Mutational analysis of a minibinder against ribosomal protein uL10

The target is the large ribosomal subunit protein uL10 from Candidatus Peregrinibacteria.

Target sequence: MALTRSQKADQLKKINENLKKAASVMFAQYRGSTVQSISDLRKKLKNAEAELHIPKKTLLKRALEEQKLPFPQDKAFEGPIATIFSYGDPLTGAQITLKFGKEHPEIFLTGGIFEKQTLSSQQAVSFAMIPGRNALLTIFAGMVRSPLLQFAGSLRNPLQSFVRGTAELAKQKKVTM

Starting binder sequence: SNPFEILSLRELLRMYLYFGDAIANGEEVSEEEFEALARDADSPERAEAVRRFYELFRELMRRLRQ

Modelled complex:
Amino acid sequence: MALTRSQKADQLKKINENLKKAASVMFAQYRGSTVQSISDLRKKLKNAEAELHIPKKTLLKRALEEQKLPFPQDKAFEGPIATIFSYGDPLTGAQITLKFGKEHPEIFLTGGIFEKQTLSSQQAVSFAMIPGRNALLTIFAGMVRSPLLQFAGSLRNPLQSFVRGTAELAKQKKVTM
Amino acid sequence: SNPFEILSLRELLRMYLYFGDAIANGEEVSEEEFEALARDADSPERAEAVRRFYELFRELMRRLRQ
């Protein structure tokens, strides 16, 4: 028996609440993983202000629509998909999942949502590799002390497609004004 | 001291991502994009930090394209 109308409404409400709280959302495939592996990953995420859930895909897609968030590509939803909400640090869920996947290669990032834009699988991996707050502050402090730093080398190629999409939206707003 | 310490991680990530786009595409990041980041800041102090970053970034890109 599928969920009742009341049960679907409760799950949808919960997903919406999680989406409102989350700083980022990551998607990971877990086909062929053990129950123990998923349980271990869930524990690591919970200890870091993140949660792993496996909602019905139709309810997740409906919740994303209600929050006016973009739909990930169909490839991000192929097979058994875990949804990972990061509530504090937006990088945490992606970083923990990527690190966990080094020992459990059947668990890997397939996409995500950050700043109202979708991330491809490659973009989600690159997102997980972004240095944390202290490292970012060190990079920016180097720019203040020496404008001729080799700063460009450290930023080359990460998330190029995501950054281009953000720039396109900004250009579109300028044109319409 | 680090003038960007007032910025949240979210704000730092947005600057990092916009900065990377300009380098990857060989384009200047437009003033409109950085003003959008500054407008999204939670305070005038944070907005000023974003604008200072933009000034430094413009100078870096100018020198890298020589």

All structures and outcomes described here are computed predictions, and none has been measured.

Mutating binder leucine 12 to phenylalanine is predicted to diminish binding. The leucine, in helix 1, lies against target Arg133, Leu136, Leu137 and Phe140. The variant cannot be placed reliably, which suggests that an aromatic ring fits this site poorly.

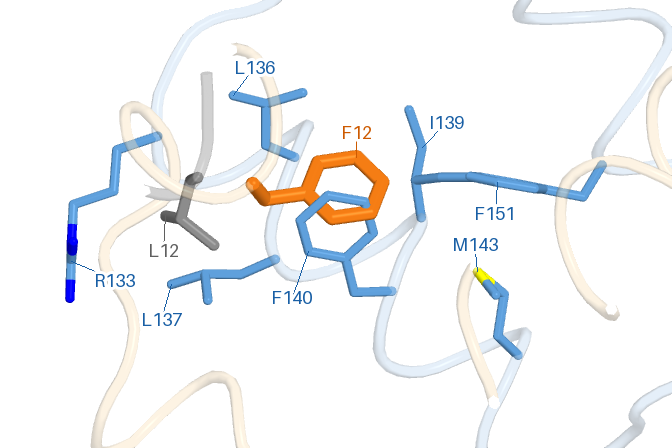
Leucine 12 to phenylalanine, overlaid on the parent pose near target Arg133, Leu136, Leu137 and Phe140, with the old side chain gray, the new one orange and target residues blue. Here and below, any dashes link polar atoms that lie close in one sampled model; the text follows the consensus of the predictions, so the two can differ.

Phenylalanine 19 to alanine, also in helix 1, is predicted to boost binding and enters the parent sequence. Either side chain only grazes target Leu155. Elsewhere, binder Phe4 gains target Met143, while binder Glu5 and Asp21 lose target Leu137 and Val163, respectively, so the benefit may be indirect.

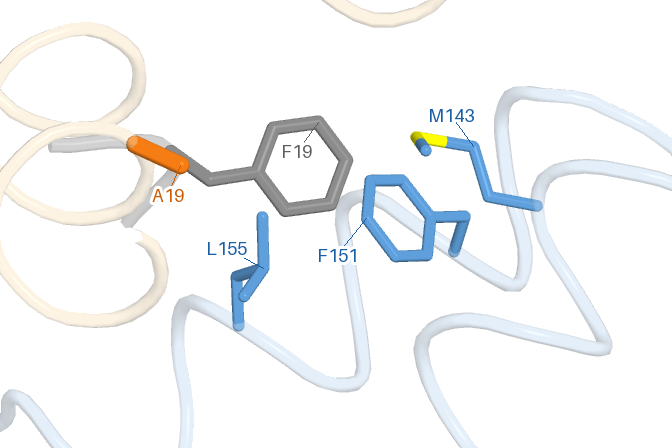
Phenylalanine 19 to alanine, with target Met143, Phe151 and Leu155.

Together, glutamate 5 to proline, arginine 14 to serine and isoleucine 23 to tyrosine greatly diminish predicted binding. In the parent, the Glu5 backbone hydrogen-bonds to target Arg133, Arg14 forms a salt bridge with target Glu115, and Ile23 meets target Ala152, Leu155 and Arg156. The variant has no dependable pose; a constrained loop, a lost charge or added bulk could each contribute.

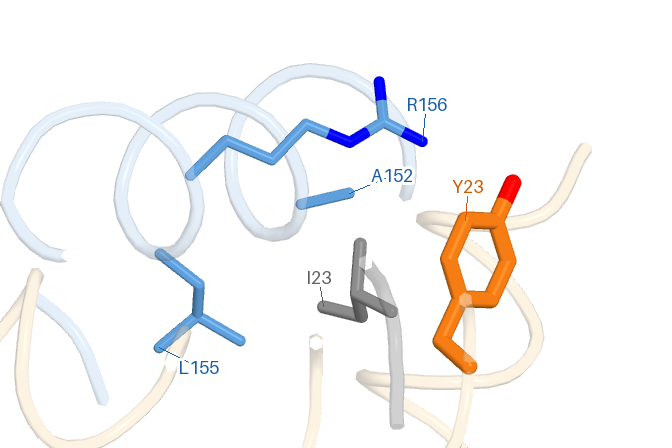
Isoleucine 23 to tyrosine, overlaid on the parent pose beside target Ala152, Leu155 and Arg156.

A boost in binding is predicted for methionine 15 to leucine, which is carried forward. Both residues contact target Phe140 from helix 1, and the less flexible leucine may settle against the ring at lower cost. The gain comes although binder Tyr16 loses a hydrogen bond to the target Ser154 backbone and binder Ile23 leaves target Ala152.

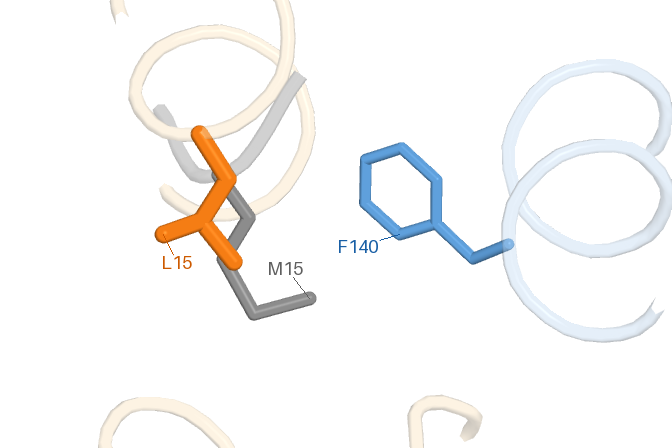
Methionine 15 to leucine, with target Phe140.

In the binder's N-terminal loop, phenylalanine 4 to leucine is predicted to diminish binding. Leucine still touches target Phe140, but the pose shifts and binder Tyr16 loses that same residue. New contacts, including a salt bridge from binder Glu27 to target Arg164, apparently do not compensate. The ring at position 4 may help set the binder's orientation.

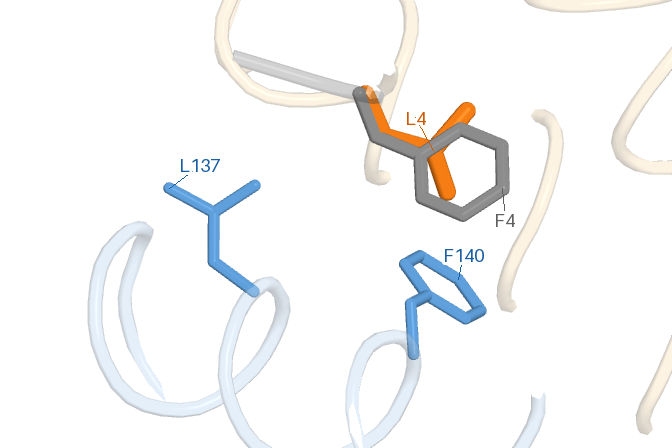
Phenylalanine 4 to leucine near target Leu137 and Phe140, with the parent overlaid on the new pose.

Leucine 17 to tryptophan also diminishes predicted binding. This helix 1 position exchanges target Phe114 and Phe127 for target Leu119 and Phe162, perhaps because the indole is too large for the space leucine occupies.

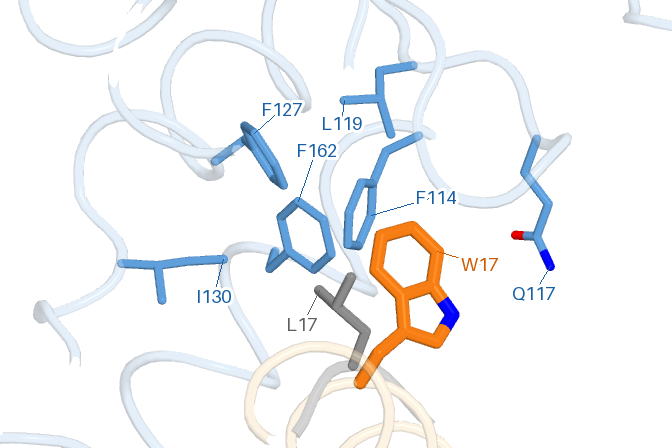
Leucine 17 to tryptophan, with target Phe114, Leu119, Phe127 and Phe162.

Pairing glutamate 5 to lysine with leucine 12 to glutamate is predicted to diminish binding sharply, and no convincing complex emerges. Binder Glu5 holds target Arg133 through its backbone, which lysine could in principle also do, whereas binder Leu12 rests its side chain on target Arg133, Leu137 and Phe140. Burying a charge there is the likelier cause, although the mutations are not separated.

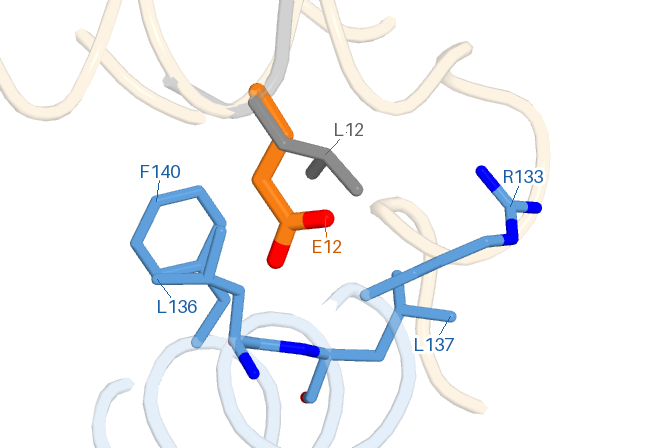
Leucine 12 to glutamate, overlaid on the parent pose among target Arg133, Leu136, Leu137 and Phe140.

Changing leucine 7 to tryptophan greatly diminishes predicted binding and leaves the binder's placement uncertain. This loop residue contributes only a backbone hydrogen bond to target Arg133, so its contacts do not explain the loss. Tryptophan may disturb the shape of the loop.

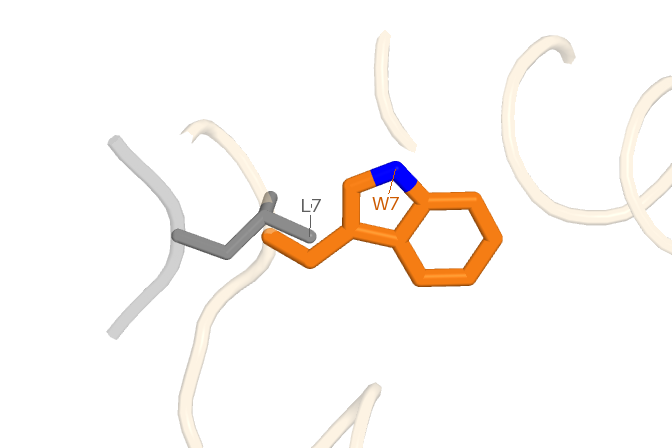
Leucine 7 to tryptophan, with no target residue near enough to draw.

The variant carrying leucine 13 to isoleucine and leucine 17 to methionine is predicted to boost binding and becomes the parent sequence. In helix 1, Ile13 keeps target Pro90, Leu91, Phe114 and Ile130 but gives up target Leu136. Met17 retains target Phe114 and Phe127 and adds target Ile130. A flexible chain may follow this hydrophobic surface more closely, though the credit belongs to the pair.

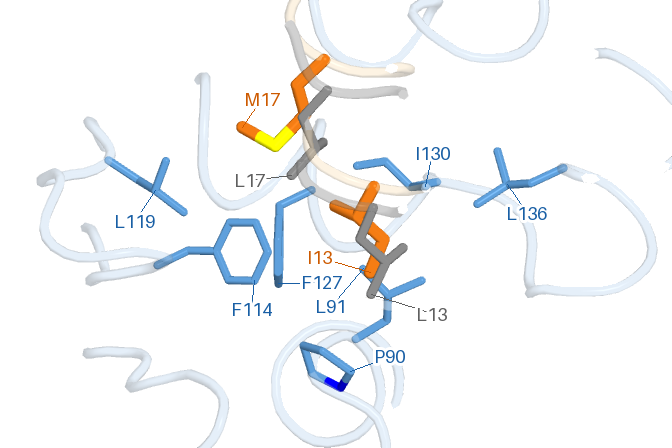
Leucine 13 to isoleucine and leucine 17 to methionine, with target Pro90, Leu91, Phe114, Phe127 and Ile130.

Binding is predicted to diminish severely with tyrosine 16 to glycine, arginine 65 to methionine and glutamine 66 to isoleucine. The two C-terminal residues have no lasting target contact in the parent, while Tyr16 spans target Ile130, Pro131, Leu136 and Phe140. Glycine removes that ring and tends to destabilize helices, which plausibly explains why the variant finds no reliable pose.

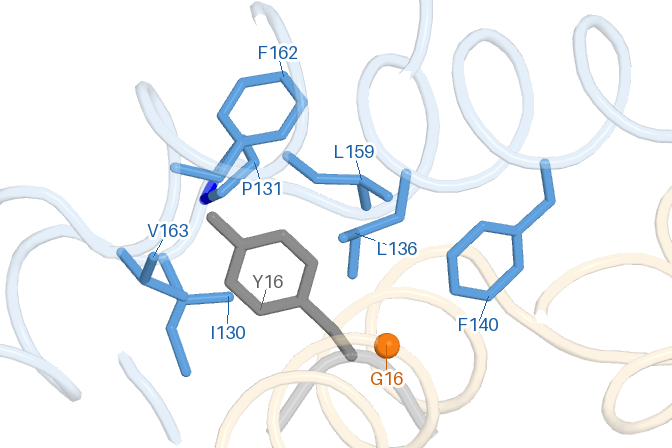
Tyrosine 16 to glycine, overlaid on the parent pose near target Ile130, Pro131, Leu136 and Phe140.

Combining arginine 14 to tyrosine, isoleucine 23 to aspartate and alanine 24 to glutamate is likewise predicted to diminish binding greatly. The binder shifts, with Tyr14 meeting target Glu115 and Phe162, Asp23 touching target Leu155, and Glu24 hydrogen-bonding to target Gln160. However, the salt bridge from position 14 to target Glu115 disappears, and binder Phe57 leaves target Met143. These losses may outweigh the new contacts.

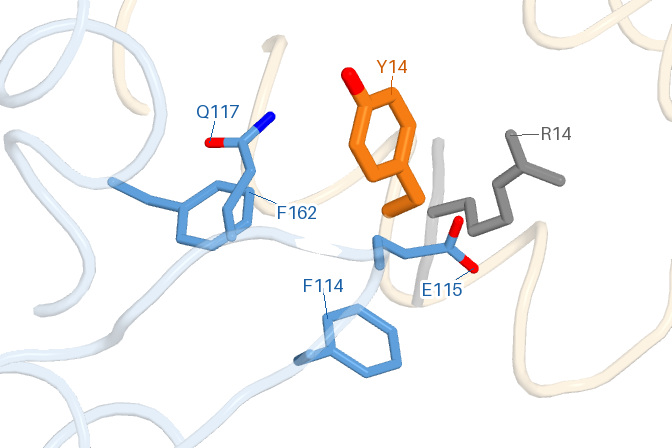
Arginine 14 to tyrosine, with target Phe114, Glu115 and Phe162.

Tyrosine 18 to methionine, glycine 20 to glutamine and valine 50 to isoleucine jointly boost predicted binding, and all join the parent sequence. Gln20 hydrogen-bonds to the backbone of target Leu155, where glycine had no persistent contact, and may also steady helix 1. Position 18 loses a marginal contact with target Gln117, and position 50 in helix 3 stays off the interface. Glutamine is a plausible but unproven source of the gain.

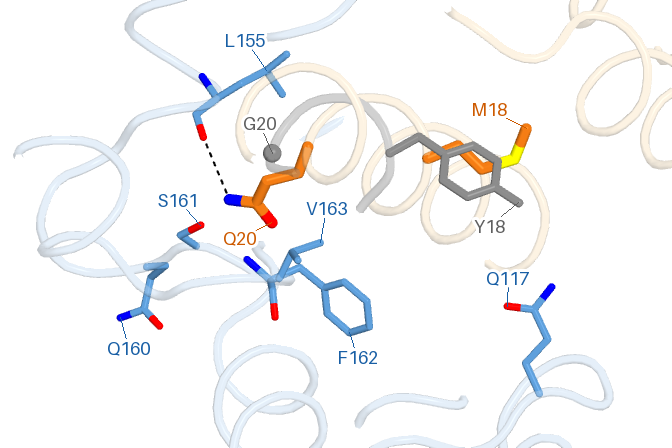
Glycine 20 to glutamine and tyrosine 18 to methionine, with target Gln117, Leu155 and Gln160.

Leucine 56 to valine, in helix 3, leaves predicted binding essentially unchanged and is not retained. Valine keeps target Met143 and adds target Val144, but binder Pro3 and Phe4 lose target Val144 and Met143, respectively, suggesting an even trade.

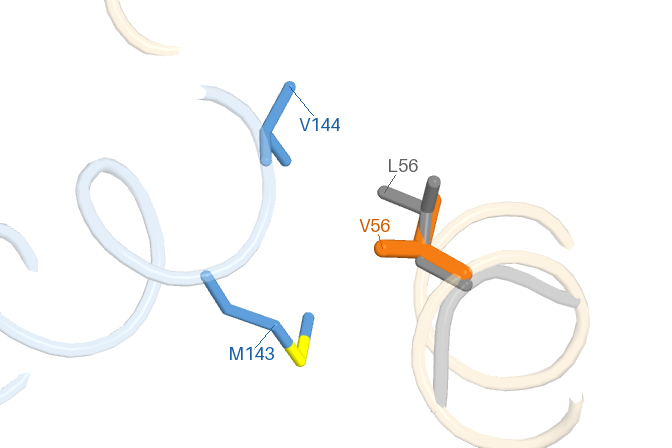
Leucine 56 to valine, with target Met143 and Val144.

Little change is predicted for isoleucine 23 to leucine, alanine 36 to arginine and leucine 60 to isoleucine, so the parent sequence stands. Leu23 preserves the contacts with target Leu155 and Arg156, and position 36 in helix 2 remains unengaged. In helix 3, Ile60 keeps target Phe151 while swapping target Leu148 for Met143.

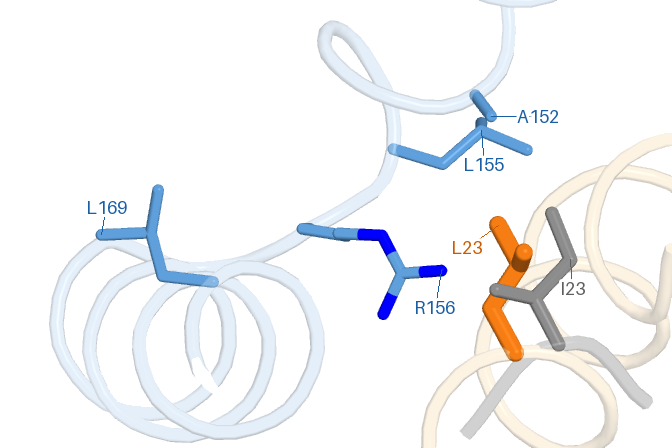
Isoleucine 23 to leucine, with target Ala152, Leu155 and Arg156.

A variant with leucine 12 to alanine, leucine 56 to valine and phenylalanine 57 to methionine is predicted to diminish binding. Ala12 reaches only target Leu136, and Met57 loses target Phe151 and scarcely brushes target Met143, which Val56 still contacts. Because the valine alone is neutral, reduced packing at binder position 12, 57 or both is the probable cause.

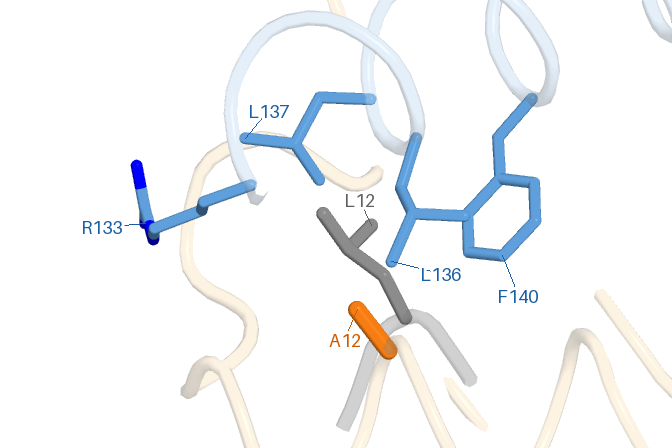
Leucine 12 to alanine, with target Arg133, Leu136, Leu137 and Phe140.

Proline 3 to serine, phenylalanine 4 to valine and isoleucine 23 to tyrosine together diminish predicted binding steeply. The binder loop releases target Met143 and Val144, although Val4 still touches target Phe140, and binder Asn2 loses its hydrogen bond to the target Leu137 backbone. Tyr23 also fails to hold target Leu155 and Arg156, so the grip appears to loosen at both ends of helix 1.

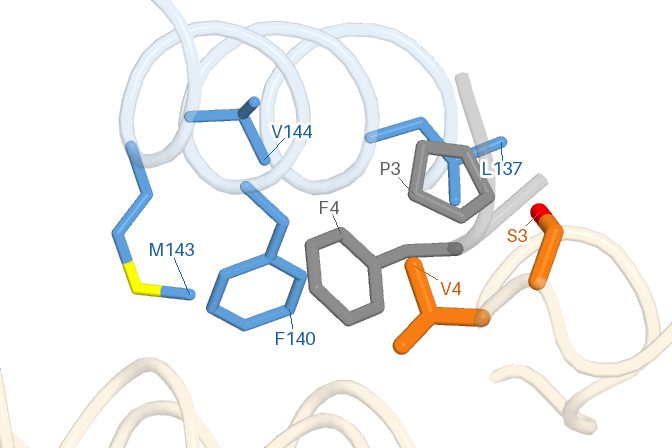
Phenylalanine 4 to valine and proline 3 to serine, with target Leu137, Phe140, Met143 and Val144.

With only isoleucine 23 to leucine and leucine 60 to isoleucine, predicted binding stays about level, and neither is kept. Leu23 contacts target Leu155 but no longer Arg156, while Ile60 adds target Met143 to Leu148 and Phe151. These positions seem to tolerate similar aliphatic side chains.

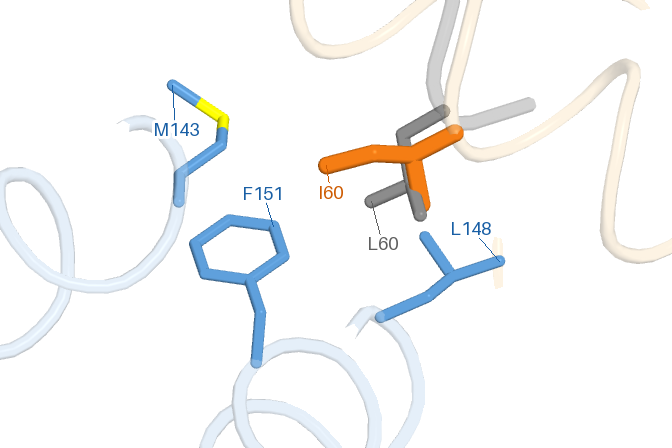
Leucine 60 to isoleucine, with target Met143, Leu148 and Phe151.

The best design carries Ile13, Leu15, Met17, Met18, Ala19, Gln20 and Ile50, which together are predicted to boost binding greatly over the starting binder.

Final binder sequence: SNPFEILSLRELIRLYMMAQDAIANGEEVSEEEFEALARDADSPERAEAIRRFYELFRELMRRLRQ

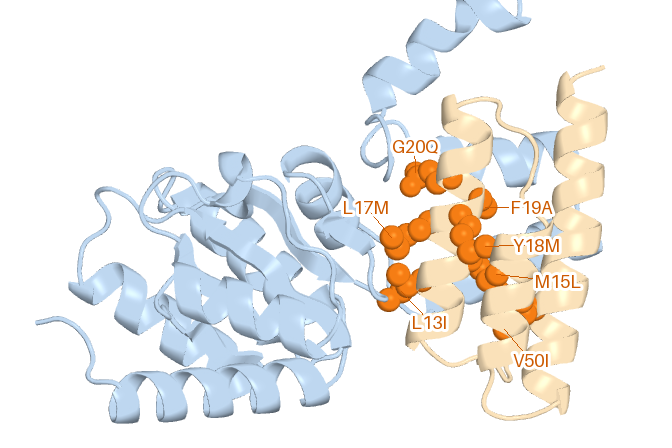
The final complex, with the target pale blue, the binder pale orange and the side chains that differ from the start as orange spheres.

The predictions favor a closely fitted, largely hydrophobic binder face. In helix 1, they prefer leucine at position 12 against target Leu136, Leu137 and Phe140, medium-sized nonpolar side chains at 13 and 17 against target Phe114, and leucine at 15 and tyrosine at 16 beside target Phe140. A small residue suffices at 19. Polar support comes from binder Arg10 and Arg14 near target Glu115, and from binder Gln20 at the backbone of target Leu155.

They also favor keeping Pro3, Phe4 and Leu7 in the binder's N-terminal loop, which covers target Phe140, Met143 and Val144 and hydrogen-bonds to target Arg133. In helix 3, aromatic residues at 53 and 57 and aliphatic ones at 56 and 60 suit the surface around target Met143 and Phe151. Conservative aliphatic exchanges appear tolerated at binder positions 23, 56 and 60. The predictions disfavor aromatic bulk at 7, 12 and 17 and loss of the ring at 4. Less certainly, since the evidence comes from combined mutations, they also argue against a small or charged residue at 12, loss of arginine at 14, glycine at 16, and tyrosine or aspartate at 23.